# A helical minibinder against coatomer subunit zeta

The starting design was a minibinder of 63 residues that laid its second and third helices against the target, coatomer subunit zeta from Parabasalia. Every structure and every effect on binding described here was computed, not measured.

Target sequence: MSFQDLTKVKAVFFYSHSGSRITAQYYDNSIPDEKRTDFENNIFKRASEDFDGQIMQHEEYITVYRNCNDVVGFVVGDLKANELLLDEVLETIFTALSLVYKKVSYDDLMKQIDLLYLLLDETIEQGYIFEGDPEIVAARVVLKDDKAFAGKAVRSSQGF

Starting design: MTKEEVIKAIKELIKEKLGNSKKLSDELLERIERDVEILFSHRGPLSNEIIDKMAKFIVNLFR

This is the structural model for those sequences.
């Protein structure tokens, strides 16, 4: 069994505590498109019973999850995947989010959802961790945002 | 710590978190051994922080 198989990510998704879907990325077709809504809803329902639970098994998958403010992030792996390595992926993502967003919250994520898409792409490629250093992930996201999505000066008029 | 010492430490931590002398299932014991073997093989000796985290995750997975 290769080390890559133990760190393979099947999916990453984010929900608000109220159950609003923020985004989801699937990295292979082991979970068919038509089953994804039910899959996510079952996982979210169980997580919402204990947002501090951190891990669950649902079907033939394990899911690690982490709460921050009013959002919860999920990393799904195969049942044989190592839960600590999956949690490191989730930790990298949340740490990078905290460096890119003013606050890791539903409102802030939805306000700049494209930054979340970029951050996930900089962290994970085809289900494998592409960059494990959250500072590097954040720096790459900010660089791409500056070149593609200029217009930040207006929002800093309140004095810092 | 050796792999065997790490496995023993994790078993004791899990028993503490589940409360008392609850018997650990064969499935849970297999999970401990697999996790320790994998991480020890790729990262060498495991820190107490990793051992504590592993025990916590396994307890939550099997609760």
């Amino acid at each position: 069994m290769s080390f890559q198989d133990l760190t393979k990510v099947k999916a990453v998704f984010f929900y608000s505590h109220s159950g609003s879907r923020i985004t989801a990325q699937y990295y292979d077709n082991s979970i068919p498109d038509e089953k994804r809504t039910d899959f996510e809803n079952n996982i979210f329902k169980r997580a919402s019973e204990d947002f501090d639970g951190q891990i669950m098994q649902h079907e033939e998958y394990i899911t690690v999850y982490r709460n921050c403010n009013d959002v919860v992030g999920f990393v799904v792996g195969d049942l044989k995947a190592n839960e600590l390595l999956l949690d490191e992926v989730l930790e990298t993502i949340f740490t990078a989010l905290s460096l890119v967003y003013k606050k890791v919250s539903y409102d802030d994520l939805m306000k700049q959802i494209d930054l979340l898409y970029l951050l996930l792409d900089e962290t994970i490629e085809q289900g494998y961790i592409f960059e494990g250093d959250p500072e590097i992930v954040a720096a790459r996201v900010v660089l791409k945002d500056d070149k593609a999505f200029a217009g930040k000066a207006v929002r800093s008029s309140q004095g810092f | 710590m050796t792999k065997e010492e790490v496995i023993k430490a994790i078993k004791e931590l899990i028993k503490e978190k589940l409360g008392n002398s609850k018997k650990l299932s064969d499935e849970l014991l297999e999970r401990i051994e697999r996790d320790v073997e994998i991480l020890f093989s790729h990262r060498g000796p495991l820190s107490n922080e990793i051992i504590d985290k592993m025990a916590k995750f396994i307890v939550n997975l099997f609760r």

On binder helix 2, R31 formed a salt bridge with target E83 and hydrogen bonds to the backbone of target L79 and A81. Binder I38 and H42 rested on target L6 and F3, respectively, and L39 covered target N82, L84 and L85. On helix 3, binder F57 lay between the target's Q54–I55 segment and its E83 and D87, while L61 met the target strand from I55 to Q57. Each variant was made from the running best and compared with it.

## Helix 2 and the polar contacts of helix 3

The first variant, L to V at position 29 and R to L at position 34, both in helix 2, was favored by the calculation. Position 29 had no lasting target contact with either side chain. Binder R34 had grazed target L79 and K80, whereas L34 grazed only K80. Removing a positive charge near that lysine may have helped, although neither replacement was tested alone. This variant became the running best.

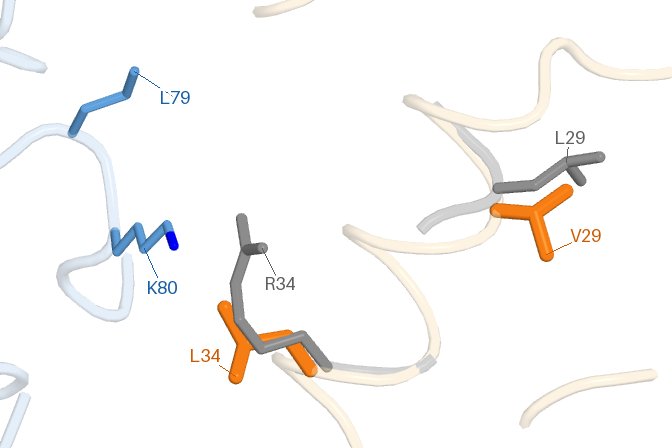
R to L at position 34 and L to V at position 29 near target L79 and K80, with old side chains in gray, new ones in orange and target residues in blue. Each close-up shows one of several predicted models, with close polar atoms joined by dashes; the description keeps to bonds found in a majority of the models.

Combining D to M at position 35, K to R at position 53 and K to I at position 56 gave a far poorer predicted binder, with no reliable pose. In the running best, binder D35 hydrogen-bonded to target N82, K53 paired with target D87, and K56 hydrogen-bonded to target Q54. Methionine and isoleucine could not supply equivalent side-chain hydrogen bonds, a possible cost.

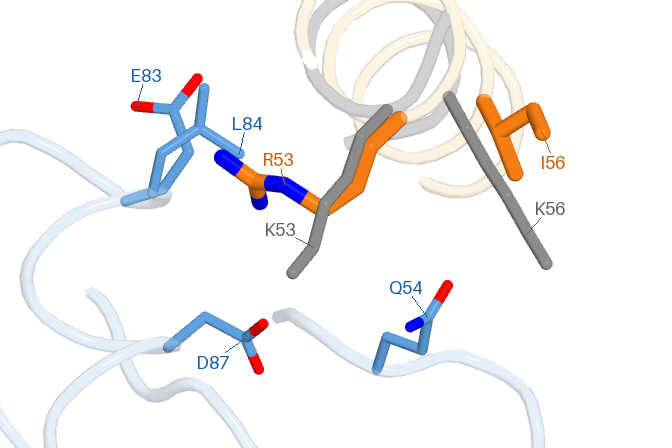
K to R at position 53 and K to I at position 56, with the variant laid onto the earlier pose beside target Q54, E83, L84 and D87.

## Helix 3 at the target strand

Predicted affinity held about level with R to K at position 31 and F to L at position 57. Binder K31 reproduced the arginine's salt bridge and backbone hydrogen bonds. L57 lost target Q54 but kept I55, E83, L84 and D87, suggesting that an aromatic ring was unnecessary. The running best was unchanged.

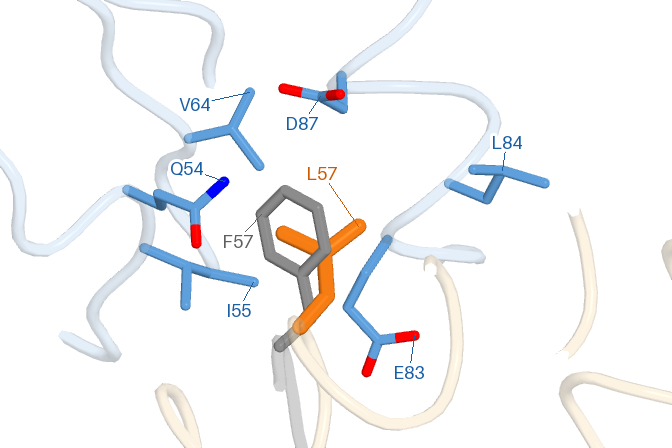
F to L at position 57, among target Q54, I55, V64, E83, L84 and D87.

A variant with F to Y at position 57 and L to A at position 61 ranked far lower and could not be placed with confidence. Tyrosine added a hydroxyl to a closely packed site, and alanine removed most of the side chain that had covered target I55, M56 and Q57. Either could have been responsible.

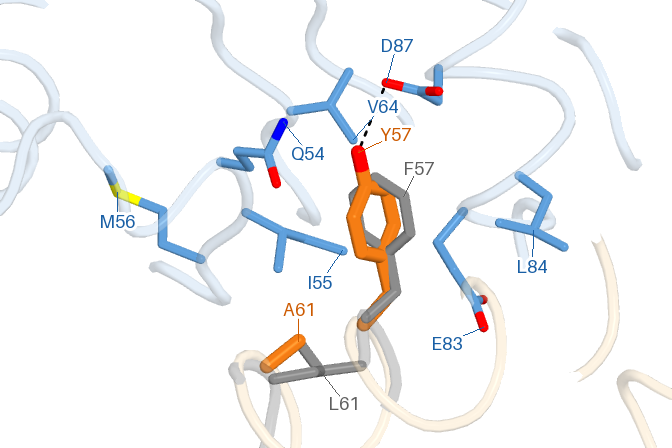
F to Y at position 57 and L to A at position 61, with target Q54, I55, M56, E83 and D87.

The calculation strongly disfavored H to F at position 42 together with F to Y at position 57 and L to M at position 61. No dependable pose emerged. Methionine kept a sizable nonpolar group at 61, but tyrosine was again present and the histidine against target F3 had also changed, so the cause remained open.

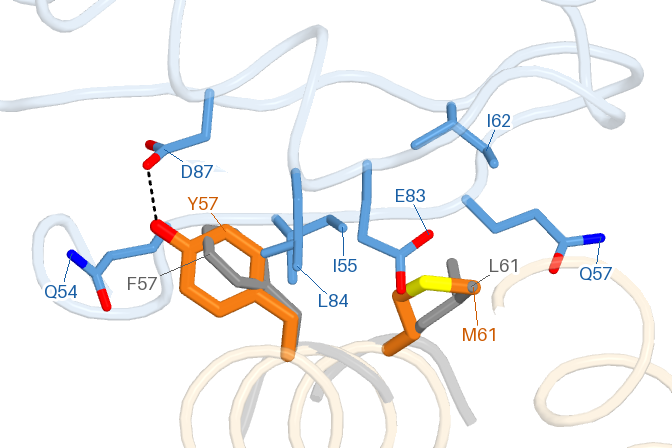
F to Y at position 57 and L to M at position 61, with target Q54, I55, Q57, I62 and E83.

## The face toward target F3, L6 and L85, and its neighbors

Predicted affinity fell sharply with H to R at position 42 and I to V at position 58. Binder R42 lay against target L85 instead of F3, and binder L39 lost its own contact with L85. In helix 3, V58 gave up the isoleucine's marginal contact with target E83. The long arginine may have displaced useful packing, or the smaller valine may have supported the helices less well.

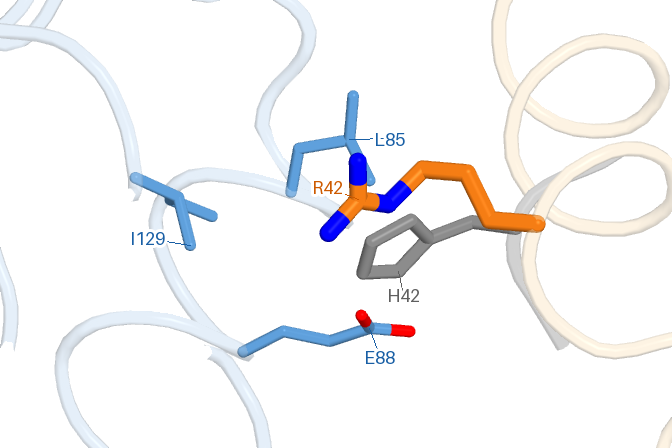
H to R at position 42, with the old binder laid onto the new pose near target L85, E88 and I129.

R to N at position 31 with H to E at position 42 also ranked far lower, leaving the pose uncertain. Asparagine lacked the charge and reach with which arginine or lysine had engaged target E83 and the nearby backbone. Glutamate, meanwhile, put a negative charge where histidine had met nonpolar target F3. Both were plausible penalties.

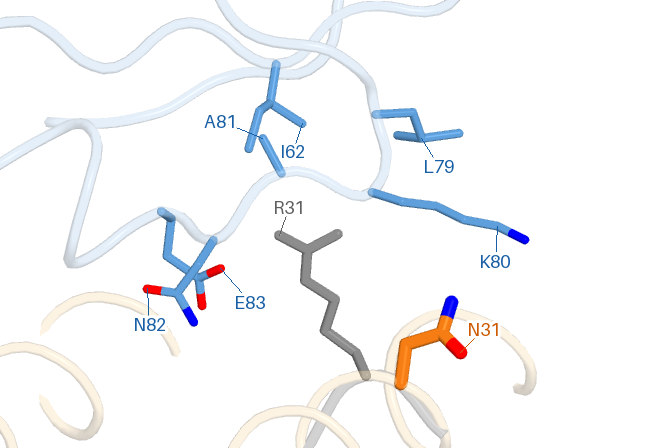
R to N at position 31, with the variant laid onto the earlier pose beside target I62 and L79 through E83.

The ranking scarcely moved for I to V at position 38 and F to L at position 57. Binder V38 still touched target F3 and L6, though no longer N82, and L57 retained the phenylalanine's partners. Both sites appeared to tolerate a smaller hydrophobic residue, but the variant was not carried forward.

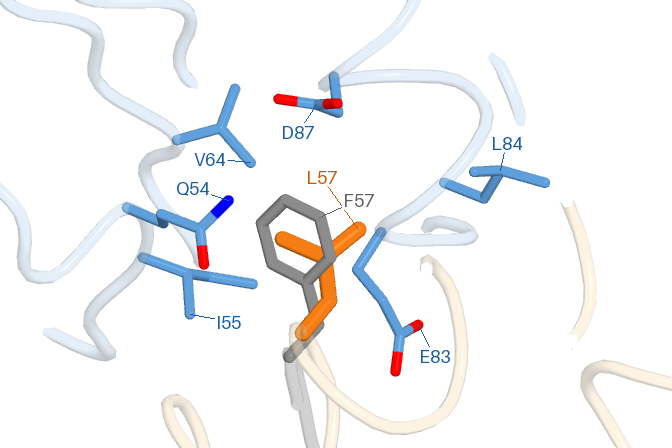
F to L at position 57, with target Q54, I55, V64, E83, L84 and D87.

L to V at position 39, H to F at position 42 and L to Y at position 61 together produced a much poorer predicted binder, without a trustworthy pose. Valine shortened the side chain covering target L84 and L85, while rings larger than the original side chains faced target F3 and the strand. Poor steric fit was a reasonable, unproven explanation.

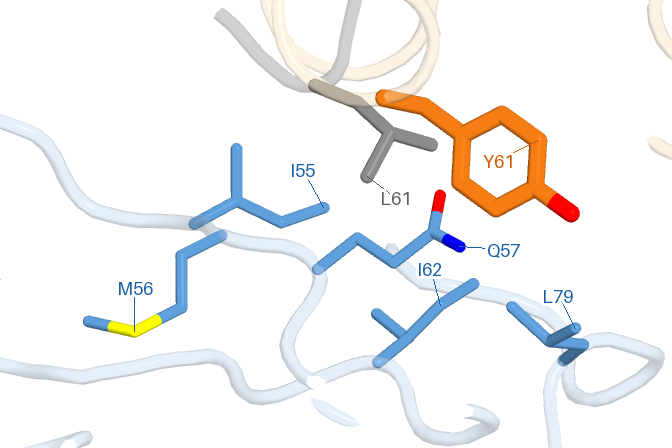
L to Y at position 61, near target I55, M56, Q57, I62 and L79.

The calculation was essentially indifferent to E to A at position 37 and H to Q at position 42. Neither residue at 37 made steady target contact, and binder Q42 rested on target F3 as histidine had. A neutral polar side chain of similar size seemed sufficient. The running best stood.

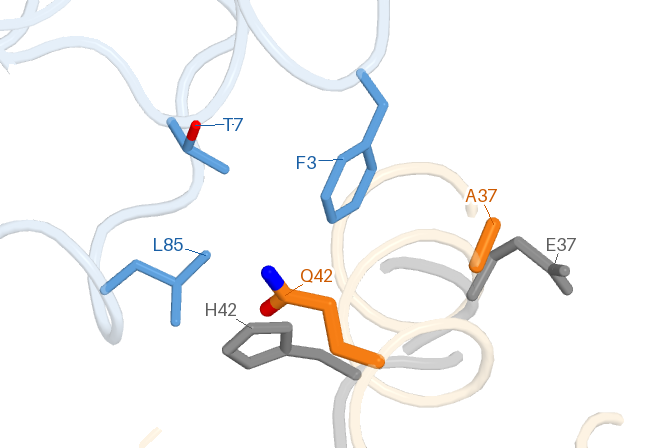
H to Q at position 42 and E to A at position 37, near target F3, T7 and L85.

## Around target E83, L84 and D87

With L to M at position 39 and K to L at position 53, predicted affinity stayed about the same. Binder M39 kept only target L84, and L53 could not form the salt bridge to target D87. Binder R31 also lost its backbone hydrogen bonds, while I38 reached target L85 and H42 hydrogen-bonded to target E88. These shifts may have offset one another, and neither replacement was kept.

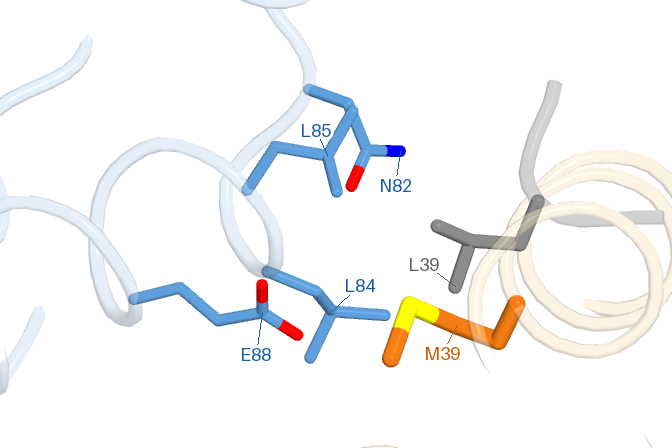
L to M at position 39, beside target N82, L84, L85 and E88.

R to K at position 31, M to L at position 54 and F to L at position 57 ranked higher and became the running best. Binder K31 kept its salt bridge and hydrogen-bonded to the backbone of target K80 as well as L79 and A81. L57 remained against target E83, L84 and D87, and binder L61 gained target I62 and E83.

The replacements at 31 and 57 had been neutral as a pair, which pointed to L54 as the deciding addition in this background. Its contacts did not explain the gain, since it only brushed target E83 and L84, whereas methionine had packed against L84.

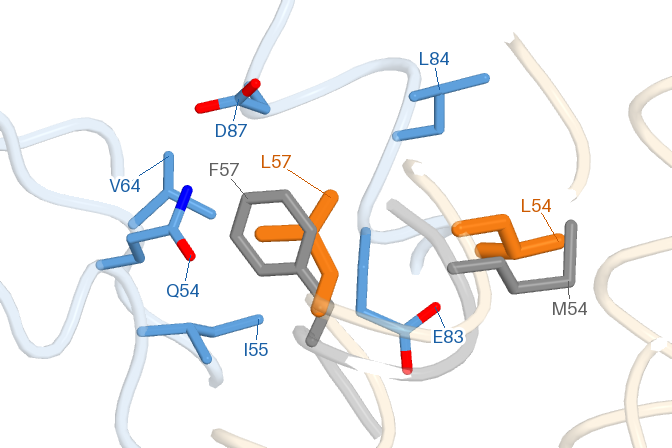
F to L at position 57 and M to L at position 54, with target Q54, I55, E83, L84 and D87.

A variant carrying I to A at position 58, L to I at position 61 and R to W at position 63 was heavily disfavored by the calculation, and its pose was unresolved. Binder R63, in the terminal loop, had made no steady target contact. Alanine removed bulk at 58, and isoleucine's branch near the backbone may have suited the target strand less well than leucine.

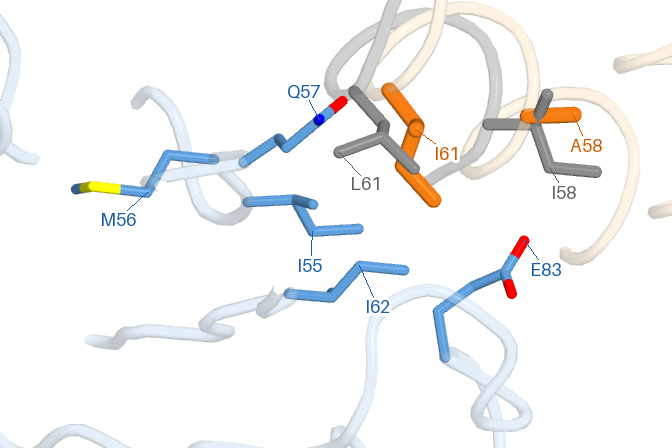
L to I at position 61 and I to A at position 58, near target I55, M56, Q57, I62 and E83.

Predicted affinity dropped steeply with L to F at position 39, I to D at position 58 and R to G at position 63. Binder F39 kept target L84 and L85 but lost N82, and G63 remained out of contact. D58 placed a negative charge close to target E83, making repulsion a likely contributor.

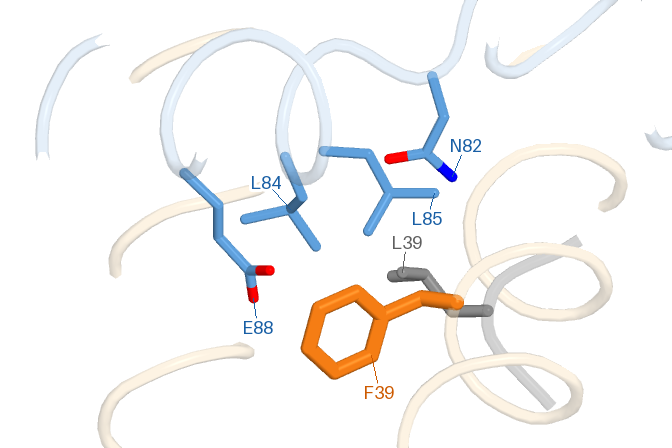
L to F at position 39, against target N82, L84, L85 and E88.

## Helix 3 beside target Q54

L to M at position 18, I to T at position 50 and N to K at position 60 yielded a better predicted binder, the new running best. Position 18, in helix 1, stayed clear of the target, and T50 only skimmed target L84, where isoleucine had packed. Binder K60 lost the asparagine's hydrogen bond to the target G53 backbone but kept one to Q54 and also lay against that residue. Its length, and its charge near an acidic target loop, may have helped, though its contribution was not isolated.

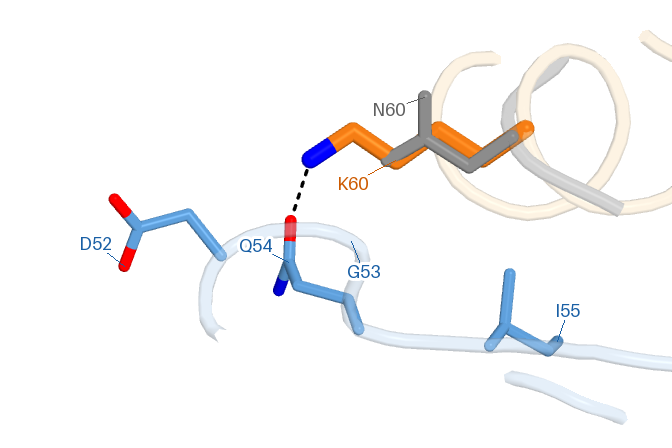
N to K at position 60, beside target D52, G53, Q54 and I55.

L to I at position 57, I to F at position 58 and K to E at position 60 ranked far lower. Binder I57 exchanged target D87 for I55, and F58 still only grazed target E83. E60 packed along target G53 to I55 and hydrogen-bonded to the Q54 backbone, but brought its negative charge near target D50. That repulsion may have contributed, along with binder L34 losing target L6 and K80.

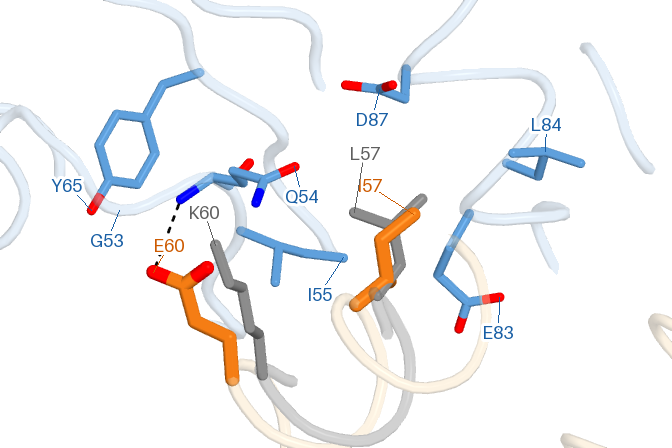
K to E at position 60 and L to I at position 57, with target G53, Q54, I55, E83, L84 and D87.

## The final interface

The best design carried M18, V29, K31, L34, T50, L54, L57 and K60. It ranked far higher than the starting design, and its interface was predicted with confidence.

Final design: MTKEEVIKAIKELIKEKMGNSKKLSDELVEKIELDVEILFSHRGPLSNETIDKLAKLIVKLFR

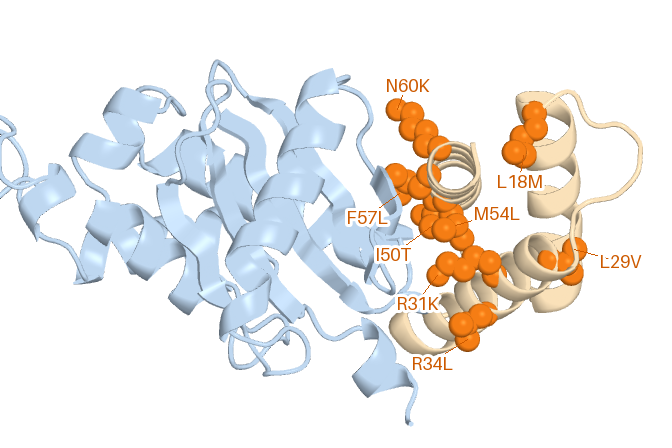
The final complex, with the target in pale blue, the binder in pale orange and side chains that differ from the start as orange spheres.

The predictions favored a long, positive side chain at binder position 31, facing target E83 and the L79–A81 backbone. Binder R43 paired with target E88, and K60 engaged target Q54. Nonpolar packing came from binder L34 and I38 near target L6, L39 on target L84 and L85, L57 beside target E83, L84 and D87, and L61 on the target strand. Leucine at 54 was preferred to methionine, and histidine or glutamine suited position 42.

The calculation argued against acidic residues at binder positions 58 and 60, near target carboxylates. It also disfavored every variant that replaced I58 or L61, put tyrosine at 57, or put a charged residue or phenylalanine at 42. Because those replacements always came with others, each was a caution, not an isolated effect.